User: The target is a Chloroflexota protein containing a histidine kinase dimerisation/phosphoacceptor domain: MPDRTREEWQQRFQEAPDEELIRLLVHDLRGPLTGLISATRLLSTEQTNAEQIRELGQILHRAAHNMELILEAVLEQDRSRRSHLPDDHA

The starting antibody Fv is: VH: QVQLQQSGPELVRPGVSVKISCKGSGYTGNKNAFHWVKQSHAKSLEWIGVFELIISKANYNQKFKGRATMTVDKSSSTAYMELARLTSEDSAIYYCARTDITDDTNGGLDYWGQGTSVTVSS VL: DIVLTQSPASLAVSLGQRATISCRASESLSLLIIDFLNWFQQKPGQPPKLLISAADDLESGVPARFIGSGSGTDFSLNIHPVEEDDTAMYFCQQYYTLPYTFGGGTKLEIK

Computed backbone of the complex, before any changes:
């Protein structure tokens, strides 16, 4: 399956009820995190050549990028929500 | 969609080897692993091992290490599992399984072949 | 190796009622936010079919009446309402560590 785009992630969290945001964040991070765990296990337990290191690095970069998109979408939703609420820092 | 087609049934005598094939069709990434699973009498499931395409290496369940040999022919998208020194306890259905993605959340067991029956008669 | 103990070994459930299948692991299957447990369905003459991954993530095309729950060492699969088509063997399977291991299976019959 292809990865979600930046816009698809943004829409998913914009459409979510506020009380579900943390649950969805945790759920959605499972995919990329599983990718990181799997690739780092191979790097740490197996001997790899330079080409294999580059391929595993691409998997790690893809996982990190997907996590970035998810976090960015949640942060954008948080900013939107804060613009309608009093700043409790004061 | 990924489809896995396994080789046909085997009837063999004790002490010989069998080699089972598992050919993928549809979209199949050349980086994804092939798993092999044994099912005795359609109840007990046992993981035999995995061939990791990214590193071109197999990891075997210790119970099968030294008897099982897993290989992949990337040009034909075909995985092979050879099991040596067969006994009646090896009579079972053998499955191959894989996934299309390396960051799946299910451990790589999304798509299964139809199974290959191996009967070891004494 | 991680041992998975399923219960019951078999059960018969009336059409429209609830089936509950338990899976207990000999050690925790949790790392961070993931429980590394799958549920499979297997009908006679067919390979296993993945229903639920990560303890509670429903696979694409699987009906919502299949509900996985639990964490750590204790997991369950609930089927409600059960339908005629649910007659099958059900297996839990861990992928927390190699070797992957399976539960002994549960036979579900619709009476």
């Amino acid at each position: 399956m292809p990865d979600r785009t930046r816009e698809e992630w943004q829409q998913r969290f914009q459409e979510a009820p506020d009380e579900e945001l943390i649950r969805l964040l945790v759920h959605d991070l499972r995919g990329p995190l599983t990718g990181l765990i799997s690739a780092t296990r191979l790097l740490s337990t197996e001997q790899t050549n330079a080409e294999q290191i580059r391929e595993l690095g691409q998997i790690l970069h893809r996982a990190a990028h997907n996590m970035e998109l998810i976090l960015e979408a949640v942060l954008e939703q948080d900013r939107s929500r804060r613009s309608h609420l009093p700043d409790d820092h004061a | 969609q990924v489809q896995l087609q396994q080789s046909g049934p085997e009837l063999v005598r004790p002490g010989v080897s069998v080699k089972i094939s598992c050919k993928g069709s549809g979209y199949t990434g050349n980086k994804n692993a092939f798993h092999w699973v044994k099912q005795s009498h359609a109840k007990s499931l046992e993981w035999i091992g995995v061939f990791e395409l990214i590193i071109s290496k197999a990891n075997y369940n210790q119970k099968f290490k030294g008897r099982a040999t897993m290989t992949v022919d990337k040009s034909s998208s075909t995985a092979y599992m050879e099991l040596a020194r067969l006994t009646s306890e090896d009579s079972a259905i053998y499955y191959c399984a894989r996934t299309d993605i390396t960051d799946d959340t299910n451990g790589g067991l999304d798509y299964w072949g139809q199974g290959t029956s191996v009967t070891v008669s004494s | 190796d991680i041992v998975l103990t399923q219960s019951p070994a078999s059960l018969a459930v009336s059409l429209g009622q609830r089936a509950t299948i338990s899976c207990r692991a000999s050690e925790s299957l949790s790392l961070l936010i993931i429980d590394f447990l799958n549920w499979f369905q297997q009908k006679p003459g067919q390979p296993p079919k993945l229903l639920i991954s990560a303890a509670d993530d429903l696979e694409s095309g699987v009906p919502a009446r299949f509900i996985g729950s639990g964490s750590g060492t204790d997991f369950s699969l609930n089927i409600h309402p059960v339908e005629e088509d649910d007659t099958a063997m059900y297996f839990c399977q861990q992928y927390y560590t190699l070797p992957y291991t399976f539960g002994g299976g549960t036979k579900l019959e619709i009476k």

Where do they meet?

Advisor: Mainly along target helices, around Val26 to Leu42 and Gln52 to Arg62. All structures and binding outcomes here come from computation, not measurement. H: and L: mark the antibody's heavy and light chains, target residues have no prefix, and each chain is numbered sequentially.

User: How does L:Ile34Tyr + L:Asp57Tyr + L:Leu98Glu affect the favourability of binding?

Advisor: L:Ile34 rests against Arg30, Leu33 and Thr34. L:Asp57 hydrogen-bonds to His27 and salt-bridges Arg30, while L:Leu98 has no steady contact. Predicted favourability goes down. L:Tyr34 keeps its neighbours and hydrogen-bonds to Thr34, but L:Tyr57 merely leans on His27. Losing the salt bridge may be the main cost. The start remains the incumbent, our best design so far.

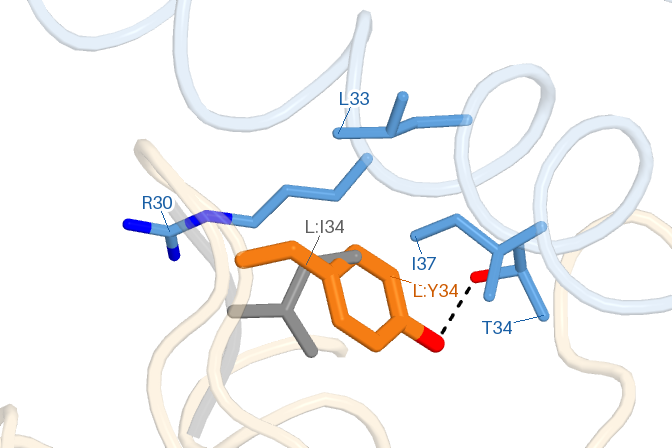
L:Ile34Tyr, old side chain gray and new orange, with target Arg30, Leu33, Thr34 and Ile37 in blue. The close-ups each come from a single predicted structure, whose polar contacts are dashed; the text goes by what most predictions agree on, which may be fewer bonds.

User: Summarise the binding consequence of L:Leu31Val + L:Ile34Thr.

Advisor: L:Leu31 touches Ile37, and L:Ile34 covers Arg30, Leu33 and Thr34. Reduced binding is predicted. L:Val31 still reaches Ile37, but L:Thr34 only grazes Arg30 and Leu33, and L:Asp57 loses its His27 bond. A smaller, polar side chain probably covers this patch poorly.

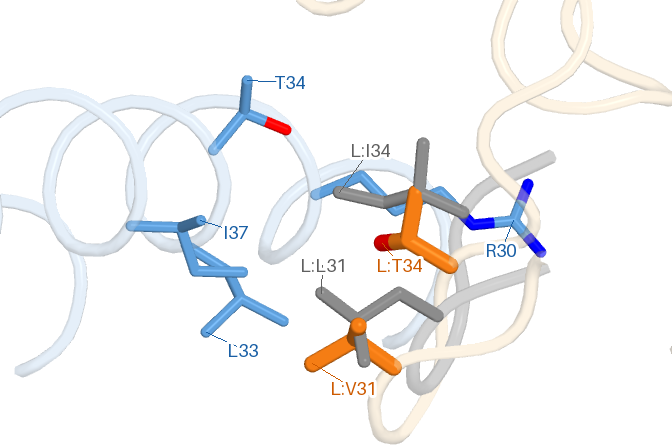
L:Leu31Val + L:Ile34Thr beside Arg30, Leu33, Thr34 and Ile37.

User: Would L:Tyr96Asn raise or lower binding?

Advisor: L:Tyr96 has no steady partner. Neither: predicted binding is about unchanged. L:Asn96 just brushes Arg41, apparently adding little.

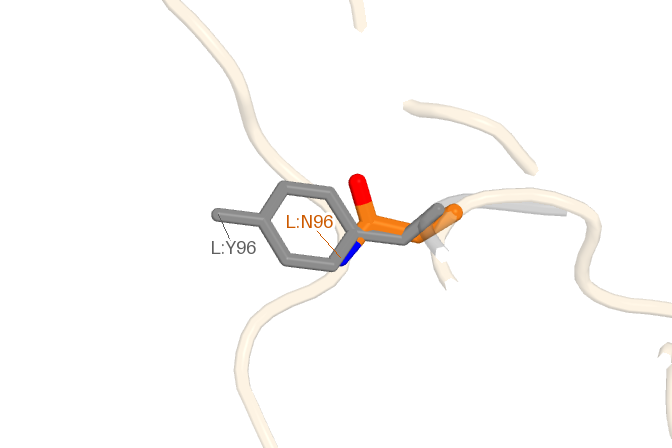
L:Tyr96Asn, with no target residue close enough to draw.

User: What does H:Thr102Gly do to favourability?

Advisor: H:Thr102 lies against Ile59. Computed favourability is essentially unaffected. Glycine only skims Arg62, suggesting that the threonine contact is dispensable.

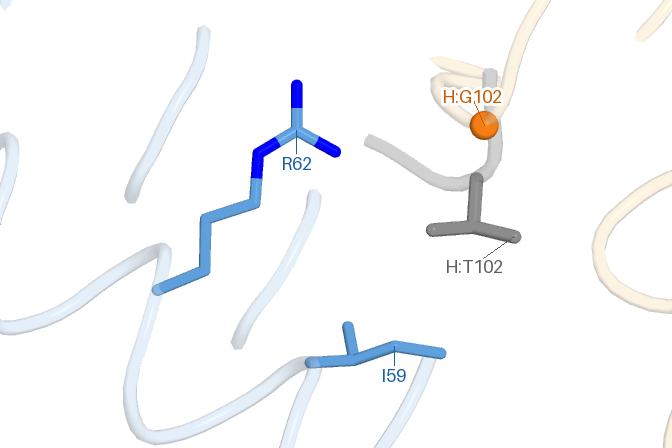
H:Thr102Gly near Ile59 and Arg62.

User: What follows from L:Leu31Tyr + L:Ile33Val + L:Phe36Val?

Advisor: L:Leu31 contacts Ile37, which L:Phe36 grazes. L:Ile33 nestles among Val26, Leu29, Arg30 and Leu33, its backbone hydrogen-bonding to Arg30. Modelled binding is reduced. L:Tyr31 retains Ile37, but L:Val33 keeps only Val26, L:Val36 has no steady contact, and L:Ile34 loses Thr34. Thinner hydrophobic packing is the likely cause.

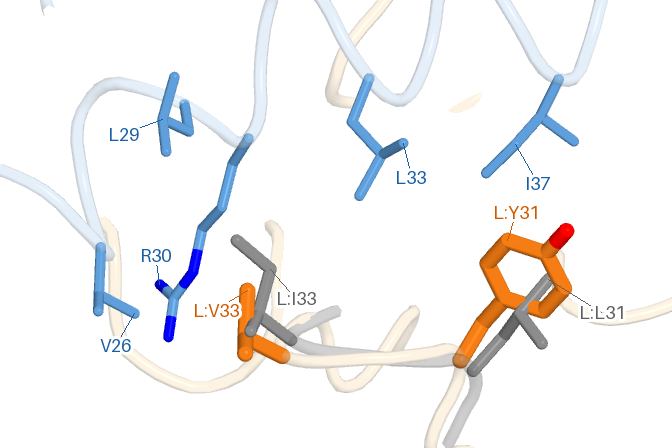
L:Leu31Tyr + L:Ile33Val with Val26, Leu29, Arg30, Leu33 and Ile37.

User: Would H:Ile101Leu + L:Ile33Thr + L:Phe36Ser raise or lower binding?

Advisor: H:Ile101 lacks a steady partner, L:Ile33 covers the Val26 to Leu33 patch, and L:Phe36 brushes Ile37. This step is expected to lower it. H:Leu101 gains Leu42 and Ile59, but L:Thr33 keeps only the backbone bond to Arg30, and L:Ser36 has no lasting contact. The lost light-chain packing plausibly outweighs the heavy-chain gains.

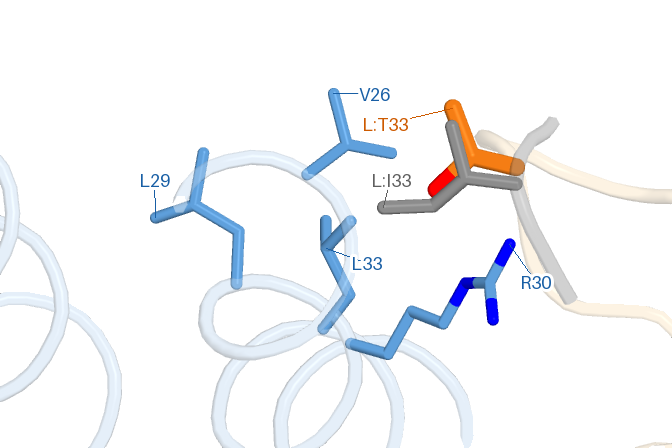
L:Ile33Thr beside Val26, Leu29, Arg30 and Leu33.

User: How is favourability affected by H:Asp103Pro?

Advisor: H:Asp103 salt-bridges Arg62 but sits near the like-charged Asp3. Predicted favourability goes up, making this the incumbent. Proline settles against Ile59, Arg62 and Ala63. H:Lys31 and H:Ile101 replace H:Thr102 on Ile59, and H:Asn30 bonds to Glu55, though some light-chain packing slips. A rigid, nonpolar ring probably suits this helix face, and removing the repulsion may help.

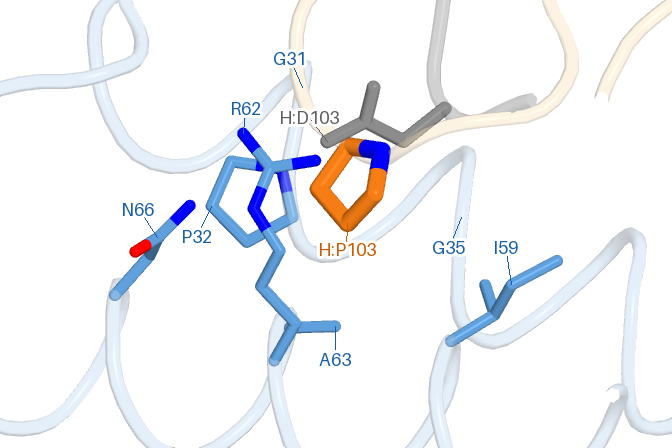
H:Asp103Pro among target residues including Ile59, Arg62 and Ala63.

User: Summarise the consequence of H:Glu52Phe + H:Asp104Asn.

Advisor: H:Glu52 lies on Leu42. H:Asp104 touches Pro2 and salt-bridges Arg62, close to Asp3. Enhanced binding is predicted, and both swaps carry forward. H:Phe52 stays on Leu42, while H:Asn104 hydrogen-bonds to Asp3 and the Met1 backbone. Giving leucine a hydrophobic partner and easing charge repulsion are both plausible reasons, which this step cannot separate.

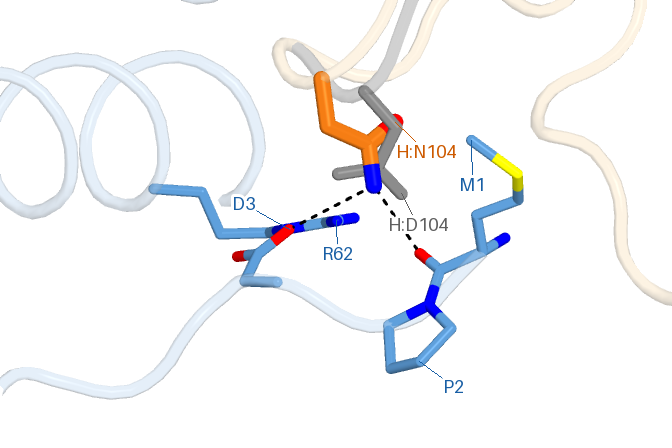
H:Asp104Asn with Met1, Pro2, Asp3 and Arg62.

User: Relative to the incumbent, would H:Lys31His + H:Thr102Gly + H:Asn104Asp raise or lower binding?

Advisor: H:Lys31 touches Ile59, H:Thr102 now touches Arg62, and H:Asn104 bonds to Met1 and Asp3. The step is predicted to raise it, giving a new incumbent. H:His31 keeps Ile59, H:Gly102 grazes Gly35 and Ile59, and the restored H:Asp104 now lies on Gly31 and Pro32. H:Thr105 gains Thr34 and a backbone-to-backbone hydrogen bond with Gly31. Glycine may let the loop reseat, but it changed little alone earlier, so no single swap earns the credit.

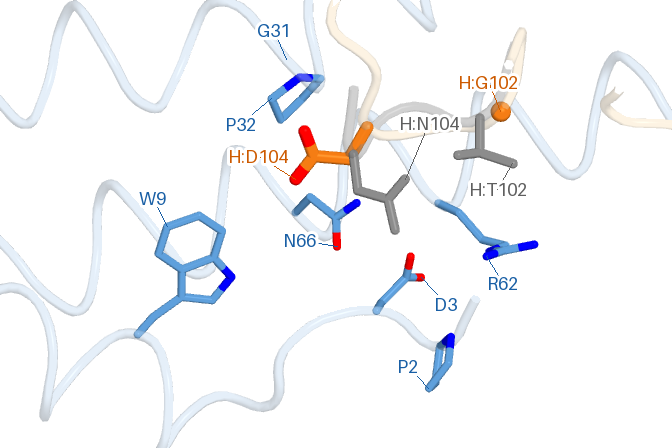
H:Thr102Gly + H:Asn104Asp near target residues including Gly31, Pro32 and Arg62.

User: On this background, how does L:Tyr96Asn affect favourability?

Advisor: The L:Tyr96 backbone now hydrogen-bonds to Arg41. Modelled favourability is practically unaffected, so tyrosine stays. Asparagine keeps that bond and adds another to Arg41 through its side chain, perhaps only replacing bonds to water.

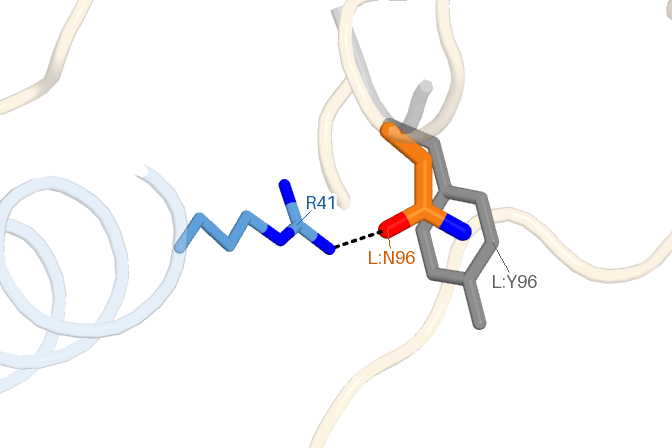
L:Tyr96Asn beside Arg41.

User: What is the consequence of H:Ile55Leu + H:Pro103Tyr + L:Ile34Trp?

Advisor: H:Ile55 contacts Glu46 and Gln52, with a backbone bond to the latter. H:Pro103 covers Ile59, Arg62 and Ala63, and L:Ile34 covers Arg30, Leu33 and Thr34. Predicted binding is greatly reduced. H:Leu55 trades Gln52 for Leu42, H:Tyr103 keeps only Arg62, and L:Trp34 shifts toward Val26 and Leu29. The heavy loop also loses its hold on Gly31 and Pro32. The bulky rings may disrupt the fit, despite a new salt bridge from H:Lys57 to Glu46.

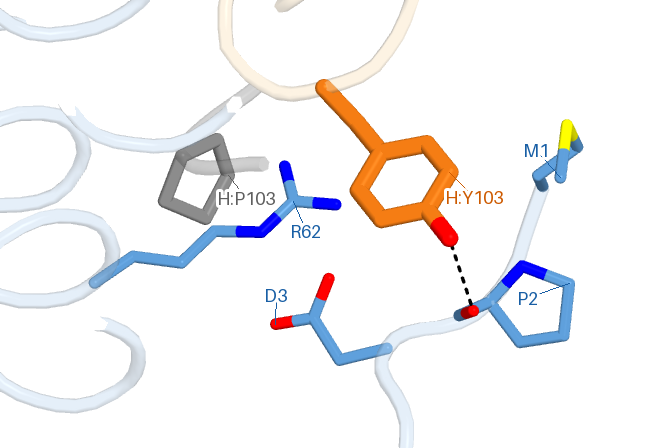
H:Pro103Tyr with Met1, Pro2, Asp3 and Arg62, the old binder laid onto the new pose.

User: Would H:Asn32Asp + H:Asp104Asn + H:Leu109Met raise or lower binding?

Advisor: Of these, only H:Asp104 has steady contacts, with Gly31 and Pro32. Neither: binding is expected to stay similar, and the incumbent stands. H:Asn104 keeps both contacts and the others remain unengaged, suggesting that this packing needs no charge.

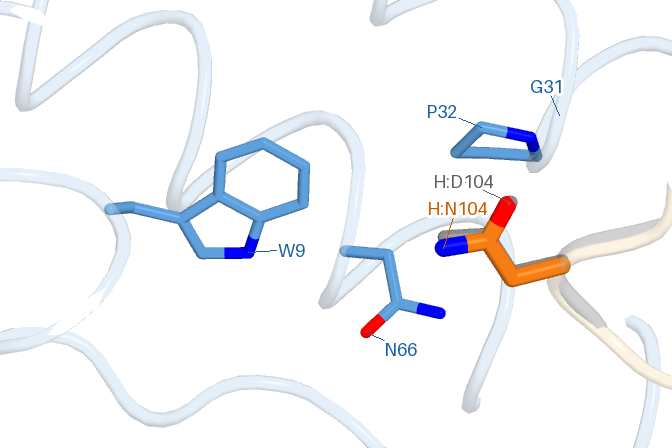
H:Asp104Asn with Trp9, Gly31, Pro32 and Asn66.

User: How does favourability respond to H:Ser56Asp?

Advisor: H:Ser56 only skims Gln52. Computed favourability hardly moves. Aspartate skims it too, so the position seems peripheral.

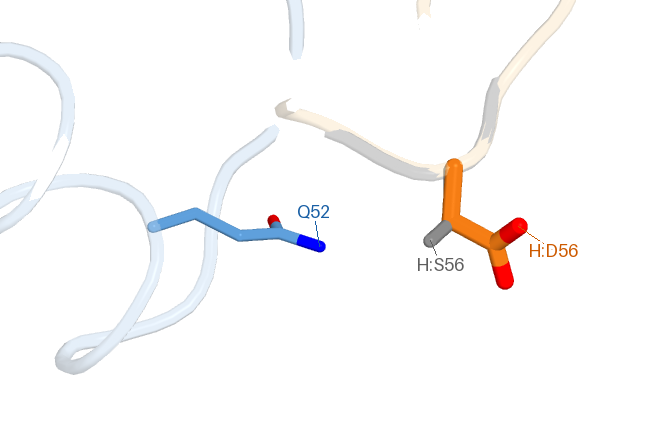
H:Ser56Asp beside Gln52.

User: Summarise the effect of H:Asp104Asn + H:Asn106Lys + L:Leu32Ile.

Advisor: H:Asp104 rests on Gly31 and Pro32, H:Asn106 grazes Thr34, and L:Leu32 contacts Leu33. Reduced binding is predicted. H:Asn104 and H:Lys106 make only glancing contacts, and L:Ile32 leaves Leu33. The H:Thr105 bond to Gly31 and the L:Asp57 salt bridge also vanish. Since H:Asn104 was tolerated before, the other swaps or the combination seem likelier causes.

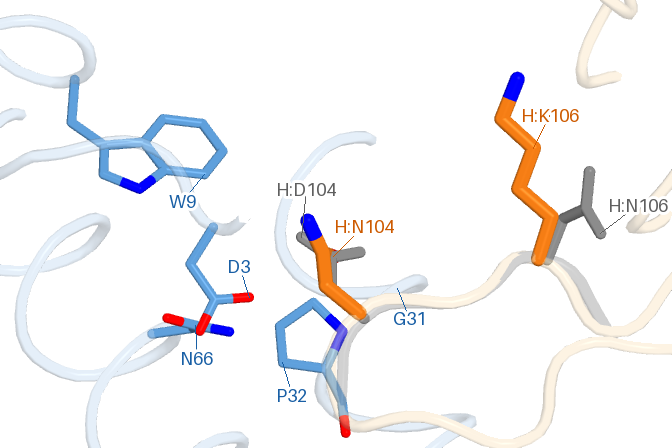
H:Asp104Asn + H:Asn106Lys with Asp3, Trp9, Gly31, Pro32 and Asn66.

User: Would H:Phe52Trp raise or lower binding?

Advisor: H:Phe52 sits against Leu42. Neither: predicted binding stays about level. Tryptophan keeps that contact, and new hydrogen bonds elsewhere, to Glu46 and Asn66, bring no clear gain. Phenylalanine seems large enough.

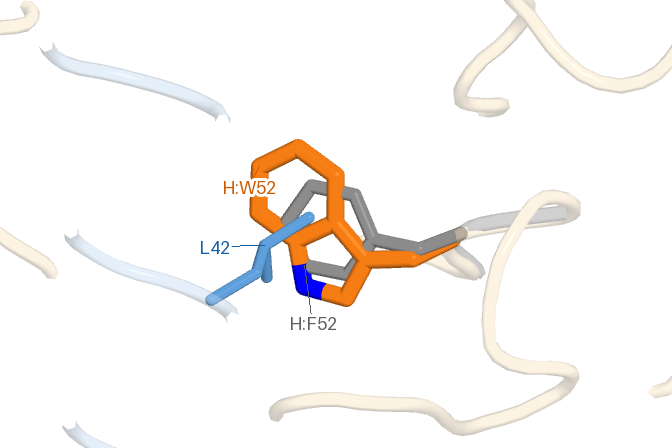
H:Phe52Trp against Leu42.

User: Which design comes out best?

Advisor: The incumbent carrying H:Lys31His + H:Glu52Phe + H:Thr102Gly + H:Asp103Pro. It has a confidently modelled interface and is predicted to bind far better than the start.

Its sequence is: VH: QVQLQQSGPELVRPGVSVKISCKGSGYTGNHNAFHWVKQSHAKSLEWIGVFFLIISKANYNQKFKGRATMTVDKSSSTAYMELARLTSEDSAIYYCARTDIGPDTNGGLDYWGQGTSVTVSS VL: DIVLTQSPASLAVSLGQRATISCRASESLSLLIIDFLNWFQQKPGQPPKLLISAADDLESGVPARFIGSGSGTDFSLNIHPVEEDDTAMYFCQQYYTLPYTFGGGTKLEIK

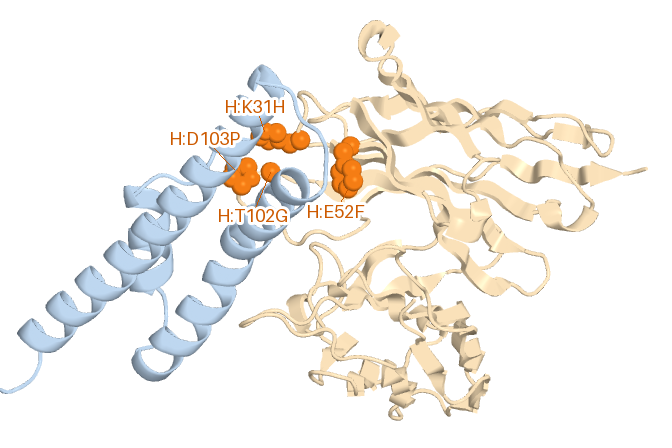
The final complex, target pale blue and binder pale orange, with side chains that differ from the start as orange spheres.

User: What does this target want from a binder?

Advisor: On the light chain, the predictions favour hydrophobic L:Ile33 and L:Ile34 over the stretch from Val26 to Thr34, with acidic L:Asp56 and L:Asp57 meeting Arg30.

On the heavy chain, they favour compact H:Pro103 against Ile59, Arg62 and Ala63, the only gain traced to a single swap. Combined swaps support an aromatic ring at H:52 on Leu42, H:His31 on Ile59, and a loop with H:Gly102 that lays H:104 and H:105 along Gly31. Either aspartate or asparagine can serve at H:104.

Also judging from combined swaps, they disfavour smaller or polar residues at L:33 and L:34, losing the L:57 acid, and bulky rings at H:103 or L:34. Polar swaps at H:56 and L:96 offer little.